# Fitting a minibinder to the helices of a Chloroflexota ABM domain

This site posed a problem in mixed chemistry. The target, an ABM domain-containing protein from Chloroflexota, presented helices on which leucine, methionine and alanine lay beside asparagine, histidine and aspartate. A binder had to cover the greasy patches while accommodating their polar neighbors.

Target sequence: MYGTIARMRIKPGAEALFRAQMDAMGNMSLQGHGWISTMIYQSDSDPREVWMAVTFESREAYHANAQRPNQHMHYLLMRGCIEEDPEWHDGEIVAQMPAGWLDRTRDAEGARQAQRSSATETAGA

Starting binder: MPSLSDLYLDRVYLDDDGDVYVKLAFEEDGELTSEVLRFTRDEFELFLKFMIDQGVEVDDDDPER

Predicted structure:
């Protein structure tokens, strides 16, 4: 997994517009291009400071997405709401553990265990 | 490189729940790029004012169907 953590400073009064644009862009336009997730959080100490974390399946998917014309459109909308260029911190994502991932892992392992146990039972029985 | 003023609102559609769908587009080297953005009504008013202030053309004066 690969991606970026970007720091941005929103122009005074553009906070609602920034949020509206980010929500409107949605994740559906990135489906099938190796995009996994985007998280944007607002700093407690400065409501105009935001941090964006973007996750892709691979370095290749991340850089291929950066070449898409739709990505240029998204950047233009975002750039219009911020005072200066984002601080980009690209890198490999070494861990990601969303809430409930353990339960999904147990469910998937349980299904594999049930399948294996059924197959073993048939063969061993 | 396209700029914000190269974008235009190609089509605007209002659904039954009052959400606004906007087809935002630009053309570069004869290739059309477009994206559909979904806003609430209040969000769209902010977005439209911003786009007009940036010099973005609004192709459809009748934004709903």
């Amino acid at each position: 997994m690969y991606g970026t953590i970007a720091r941005m400073r929103i122009k005074p009064g553009a906070e609602a517009l920034f949020r509206a644009q980010m929500d409107a862009m949605g994740n559906m336009s990135l489906q099938g291009h190796g995009w996994i997730s985007t998280m944007i959080y607002q700093s407690d100490s400065d409501p105009r400071e935001v941090w964006m974390a973007v996750t892709f399946e691979s370095r290749e998917a991340y850089h291929a997405n950066a070449q898409r014309p739709n990505q240029h459109m998204h950047y233009l909308l975002m750039r219009g709401c911020i005072e200066e260029d984002p601080e980009w911190h690209d890198g490999e994502i070494v861990a990601q553990m969303p809430a409930g991932w353990l339960d999904r892992t147990r469910d998937a392992e349980g299904a594999r265990q049930a399948q294996r146990s059924s197959a073993t039972e048939t063969a061993g029985a | 490189m396209p700029s914000l003023s190269d974008l235009y609102l190609d089509r605007v559609y209002l659904d039954d729940d009052g959400d606004v769908y906007v087809k935002l587009a630009f053309e570069e080297d004869g290739e059309l790029t477009s994206e559909v953005l979904r806003f609430t009504r209040d969000e769209f008013e902010l977005f439209l004012k911003f786009m007009i202030d940036q010099g973005v053309e609004v192709d459809d004066d009748d934004p709903e169907r």

The starting design faced the site with its N-terminal loop, second and third strands, and helix. All structures and binding outcomes here came from computation, not experiment. Each variant was compared with the incumbent, the best design up to that point.

## E35F+L37V+L46T+F50M

Mutant E35F+L37V+L46T+F50M had sharply diminished predicted binding, with no reliable pose. Binder Glu35 had hydrogen-bonded to target Asn70, which a phenylalanine side chain cannot do. The other mutations shrank or reshaped side chains covering target Ala24, Met25, Ala16 and Leu17, so the blame could not be divided.

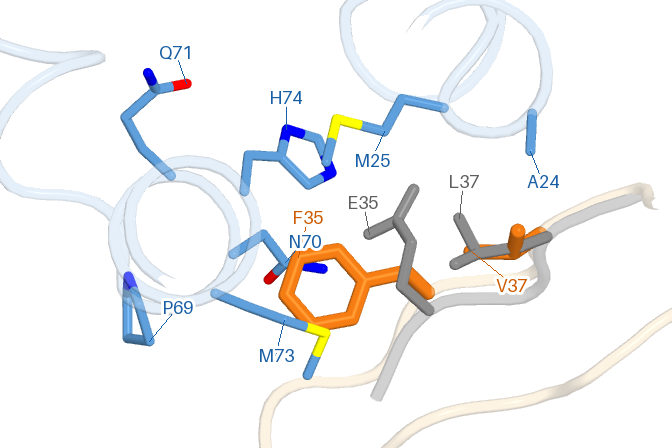
E35F and L37V overlaid on the incumbent's pose near target Ala24, Met25 and Asn70, with old side chains gray, new ones orange and target residues blue. Here and below, any dashes link polar atoms that lie close in one sampled model; the text follows the consensus of the predictions, so the two can differ.

## R38Y+F47M+F50N

According to the structural model, R38Y+F47M+F50N greatly decreased binding and left the docking uncertain. Binder Arg38 had only grazed the target, but helix residues Phe47 and Phe50 had covered target Leu17, Gln21, Leu77 and Gly80. Losing both rings and putting an amide against leucine probably undid that hydrophobic patch.

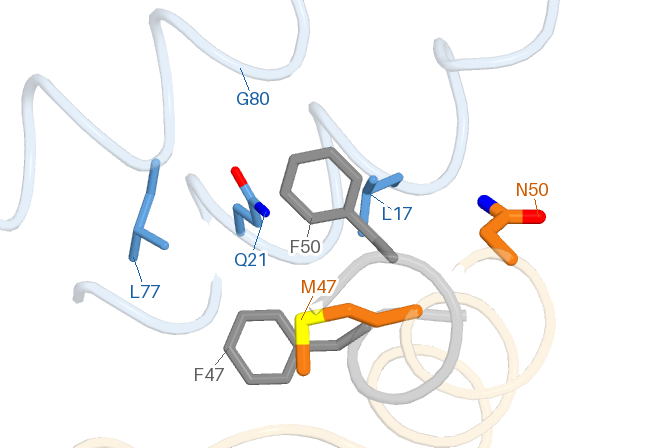
F47M and F50N superimposed on the incumbent's pose beside target Leu17, Gln21, Leu77 and Gly80.

## A25S+F26M+E28D

A25S+F26M+E28D was expected to raise affinity, and it became the incumbent. On the binder's second strand, Met26 kept the old ring's contacts with target Pro69 and Met73, while Ser25 and Asp28 stayed peripheral. Binder Thr33 and Glu35 gained packing against target Met73, and Glu35 against Asn70 too. Flexible methionine may have let the neighboring strand settle closer, though it was never tested alone.

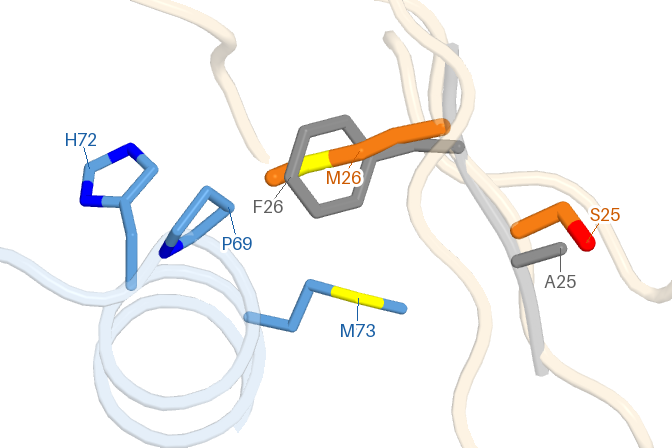
F26M and A25S with target Pro69, His72 and Met73.

## L4M+S34T+E43F+F50Y

Given L4M+S34T+E43F+F50Y, the model expected much weaker binding and found no convincing placement. Binder Leu4 had rested on target Leu76, and binder Ser34 had bonded to target Asn70 through its backbone. E43F removed a negative charge near target Asp23, but any benefit was swamped. One possible cost was the new hydroxyl of binder Tyr50, in a spot facing target Leu17 and Gly80.

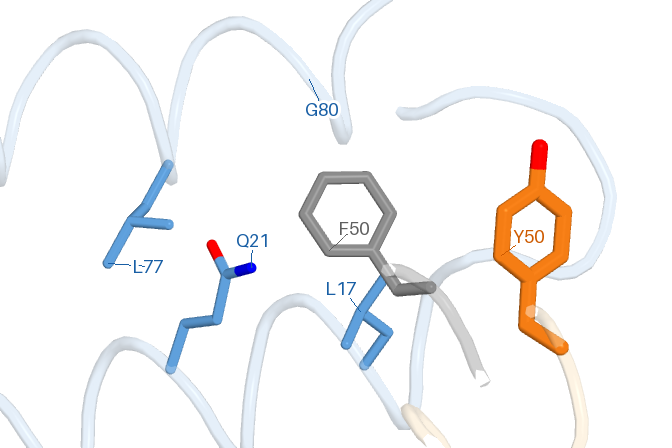
F50Y laid over the incumbent's pose near target Leu17 and Gly80.

## L24V+R38Y+F39S+L46K

For mutant L24V+R38Y+F39S+L46K, predicted binding fell steeply and no dependable complex emerged. Binder Leu24 had covered target Met73 and Leu77, while binder Phe39 had covered target Ala20 and Ala24. Valine and serine plausibly lacked the reach, and binder Lys46 brought charge to a position facing nonpolar target Ala16.

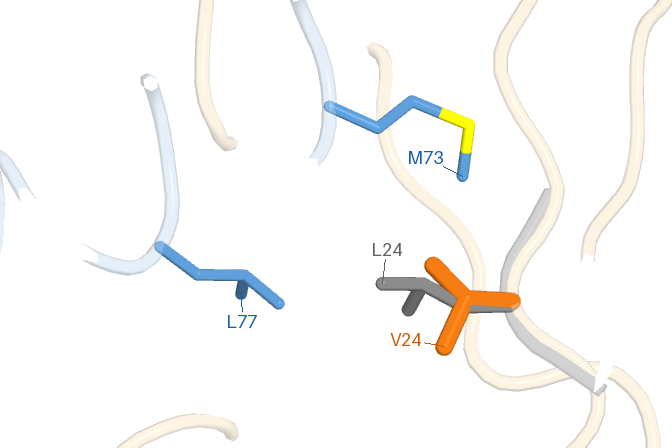
L24V on the incumbent's pose, with target Met73 and Leu77.

## T33K+R38N+M51S

In the structural model, T33K+R38N+M51S severely decreased binding, leaving the pose unresolved. Binder Thr33 had nestled against target Pro69, Asn70 and Met73, a setting that may not suit a long, charged lysine. M51S also removed the greasy side chain that had touched target Leu77.

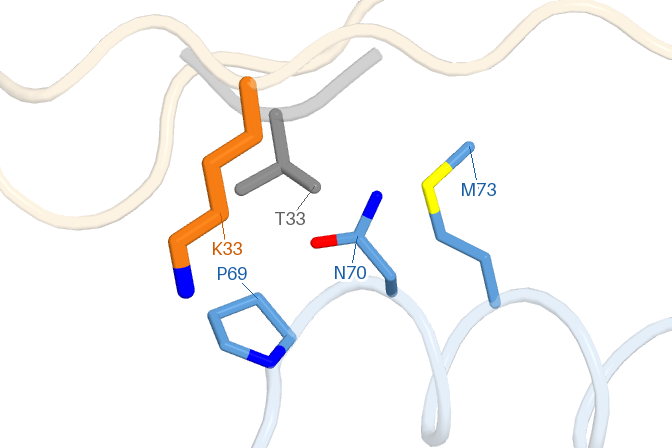
T33K overlaid on the incumbent's pose by target Pro69, Asn70 and Met73.

## S3K+L7I+T33V+V36T

S3K+L7I+T33V+V36T was expected to increase affinity, and all four mutations were carried forward. Binder Ile7 kept leucine's contacts with target Met73 and Leu76 and also reached Leu77, a plausible source of the gain. Binder Val33, shaped like threonine but nonpolar, held target Pro69 and Asn70 while releasing Met73. Binder Lys3 and Thr36 merely brushed the surface, and Met26 lost its contact with target Pro69.

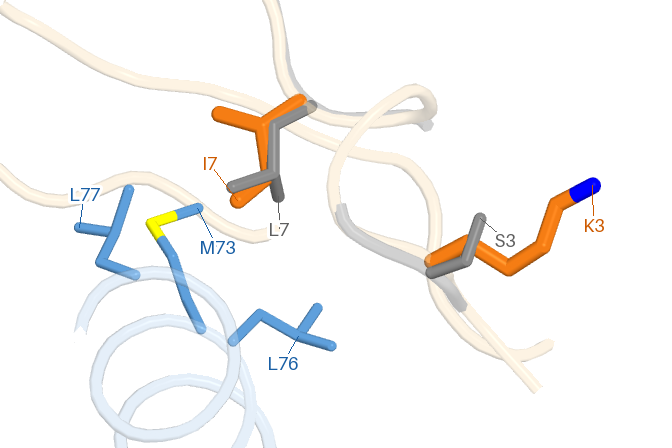
L7I and S3K beside target Met73, Leu76 and Leu77.

## L4T+L24E+M26V+L46F

With L4T+L24E+M26V+L46F, the model expected greatly diminished binding and could not place the binder with confidence. Binder Leu4, Leu24 and Met26 had together covered target Met73, Leu76 and Leu77. The replacements were shorter or more polar, and burying the carboxylate of binder Glu24 would probably have been especially costly.

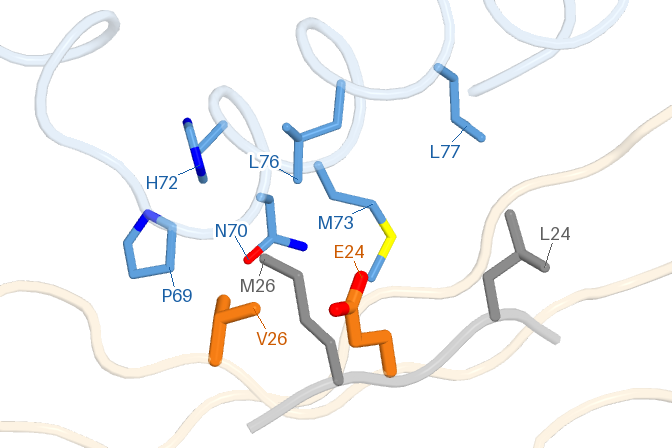
L24E and M26V superimposed on the incumbent's pose around target Met73, Leu76 and Leu77.

## L24F+E35P+E43L

Mutant L24F+E35P+E43L showed a large drop in computed binding, without a trustworthy pose. Binder Glu35 had hydrogen-bonded to target Asn70 and lain against Met28, Met73 and His74. Proline removed that polar group and may have distorted the strand, while binder Phe24 may have crowded target Met73 and Leu77.

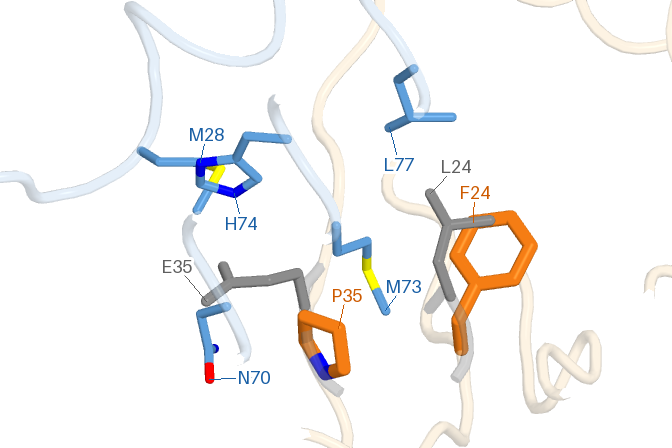
E35P and L24F laid over the incumbent's pose near target Asn70, Met73, His74 and Leu77.

## I7W+L37M+F47Y

According to the model, I7W+L37M+F47Y strongly decreased binding, and the docking became unreliable. Tryptophan was perhaps too bulky for the place binder Ile7 had filled against target Met73, Leu76 and Leu77. Binder Tyr47 added a hydroxyl where phenylalanine had met target Leu17 and Leu77, and L37M altered the side chain covering target Ala24 and Met28.

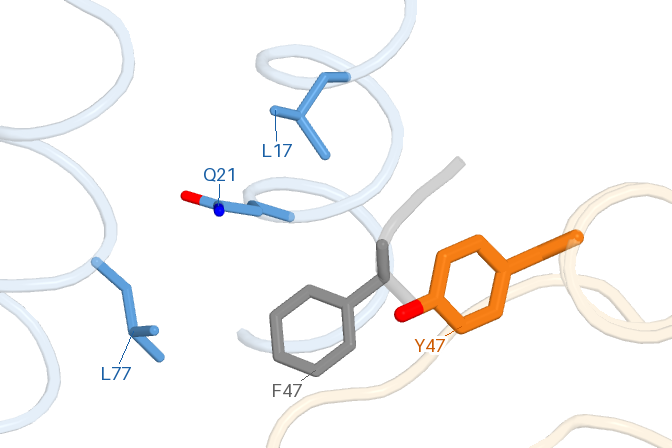
F47Y on the incumbent's pose, with target Leu17, Gln21 and Leu77.

## P2L+L24V+L37I

P2L+L24V+L37I was expected to lower affinity considerably. Binder Leu2 still touched target His72 but lost proline's backbone hydrogen bond to it. Binder Val24 scarcely reached target Met73 and left Leu77, while binder Ile37 and Phe39 both came off target Ala24. New contacts, including a hydrogen bond from binder Glu35 to target Ser29, did not compensate. Even conservative hydrophobic swaps apparently loosened the fit.

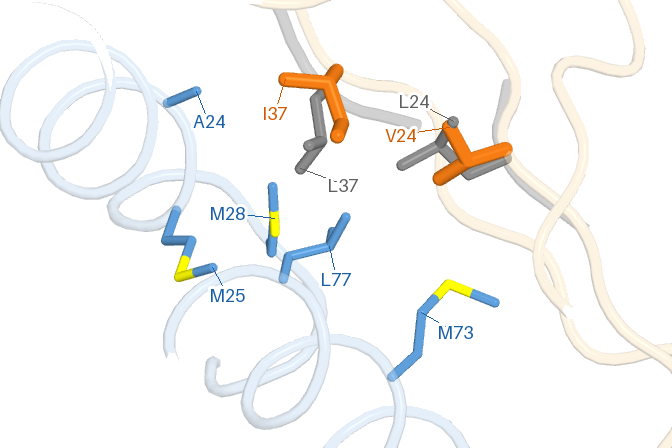
L37I and L24V with target Ala24, Met28, Met73 and Leu77.

## V33G+F47L+M51F

Given V33G+F47L+M51F, the model expected markedly poorer binding. Binder Gly33, lacking a side chain, hardly met target Pro69 and Asn70. Binder Leu47 kept target Leu17 but no longer spanned to Leu77, although binder Phe51 still touched that residue. Target His72 exchanged its hydrogen bond to binder Pro2 for one to Asp28. The thinner packing seemed the likelier cost.

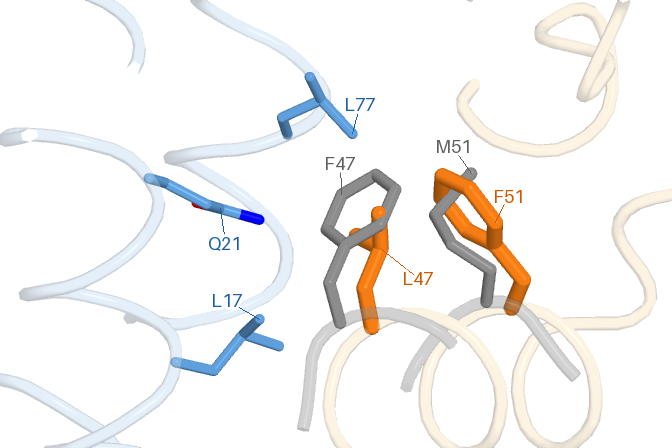
F47L and M51F beside target Leu17, Gln21 and Leu77.

## P2K+R38K+E43Y+F50L

In mutant P2K+R38K+E43Y+F50L, predicted binding was much diminished. Binder Lys2 moved to target Leu76, giving up the packing and backbone bond at His72. Binder Leu50 held target Leu17 but lost Gly80, whose exposed backbone probably suited a flat ring better. Binder Tyr43 stayed on target Ala20 without a like charge near Asp23, yet that did not rescue the variant.

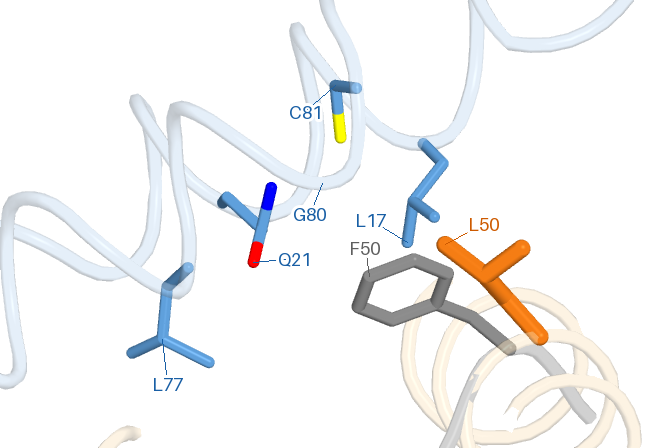
F50L near target Leu17, Gly80 and Cys81.

## P2V+L4A+L24Y

The structural model indicated that P2V+L4A+L24Y greatly decreased binding, with no well-defined pose. The binder's loop had held target His72 through Pro2, and target Leu76 and Leu77 through Leu4. Alanine probably fell short of those leucines, while binder Tyr24 brought bulk and polarity to a position facing target Met73 and Leu77.

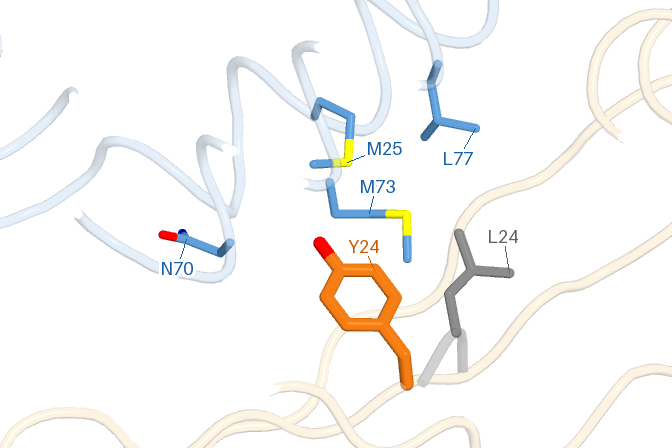
L24Y with target Met25, Asn70, Met73 and Leu77.

## Y21H+M51L+E57K

Y21H+M51L+E57K was expected to raise affinity and took over as the incumbent. Binder positions 21 and 57 made no lasting target contact before or after, and Leu51 touched target Leu77 more lightly than methionine had. Binder Phe47 regained a contact with target Gln21, but the contacts did not clearly explain the improvement.

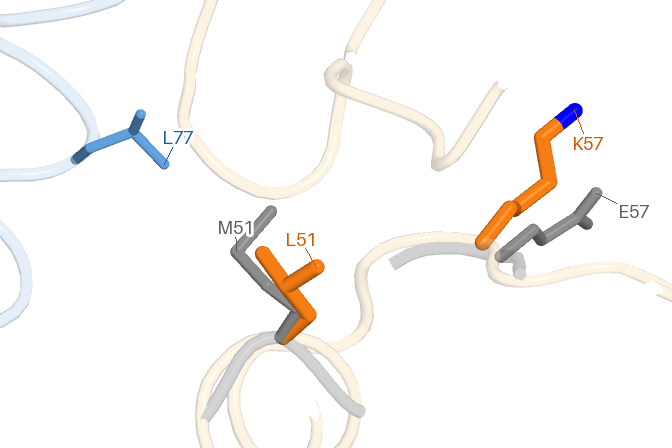
M51L and E57K, with target Leu77.

## K3I+S25Y+E35Y

Given K3I+S25Y+E35Y, the model expected far weaker binding and settled on no credible pose. Binder Lys3 and Ser25 had been marginal contacts, whereas Glu35 had hydrogen-bonded to target Asn70 and His74. Tyrosine could plausibly match neither the charge nor the geometry of that carboxylate.

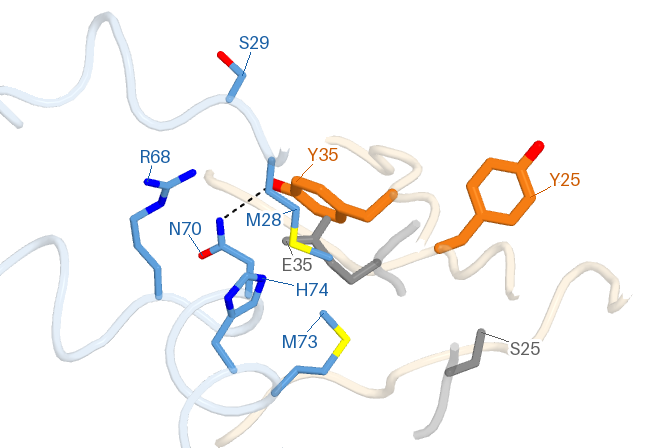
E35Y and S25Y overlaid on the incumbent's pose near target Asn70, Met73 and His74.

## K3H+V33P+S34Y+E35Q

Mutant K3H+V33P+S34Y+E35Q had heavily diminished predicted binding, and its placement was uncertain. Three mutations fell consecutively on the binder strand running past target Pro69, Asn70 and His74. Binder Pro33 may have disturbed the neighboring backbone bond to target Asn70, so the loss could not be pinned on the milder glutamate-to-glutamine change.

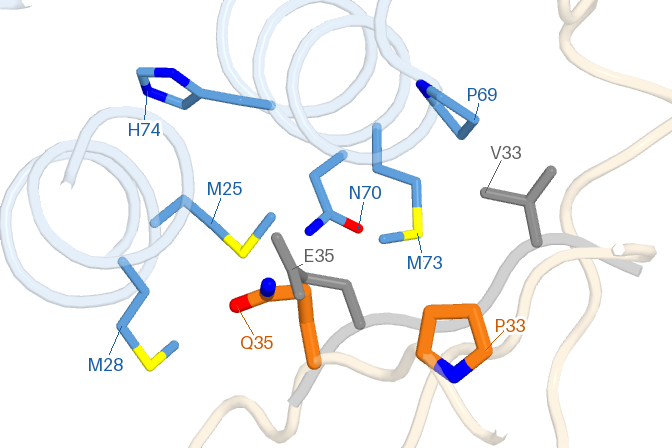
E35Q and V33P superimposed on the incumbent's pose by target Pro69, Asn70 and His74.

## What this target wanted

The best design overall carried S3K+L7I+Y21H+A25S+F26M+E28D+T33V+V36T+M51L+E57K. It had a confidently modelled interface and far better predicted binding than the starting binder.

Final binder: MPKLSDIYLDRVYLDDDGDVHVKLSMEDDGELVSETLRFTRDEFELFLKFLIDQGVKVDDDDPER

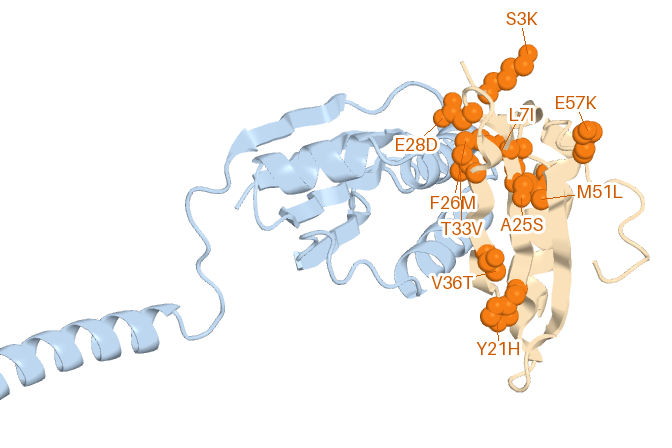
The final complex, with the target pale blue, the binder pale orange and side chains that differ from the start as orange spheres.

The predictions favored closely fitted aliphatic side chains over target Met73, Leu76 and Leu77, supplied by binder Leu4, Ile7, Leu24 and Met26. Every variant replacing binder Leu24, whether with a smaller, aromatic or charged residue, fared much worse. They also favored binder Phe47 and Phe50 around target Leu17, with Phe47 reaching Leu77 and Phe50 lying on Gly80 and Cys81. Binder Leu37, Phe39 and Leu46 provided nonpolar cover for the target's Ala16, Ala20 and Ala24 patch.

At the polar edge, the preferred arrangement was compact binder Val33 on target Pro69, the binder Ser34 backbone bonded to target Asn70, and binder Glu35 bonded to target Asn70 and His74. Binder Pro2 rested on target His72. Binder Glu43 remained despite nearby target Asp23, since no variant replacing it improved.

Because mutations always came in groups, each preference was an inference. Taken together, the predictions argued against shortening the main hydrophobic contacts, adding charge or hydroxyls to them, forcing large rings into aliphatic positions, and putting proline into the strand beside target Asn70.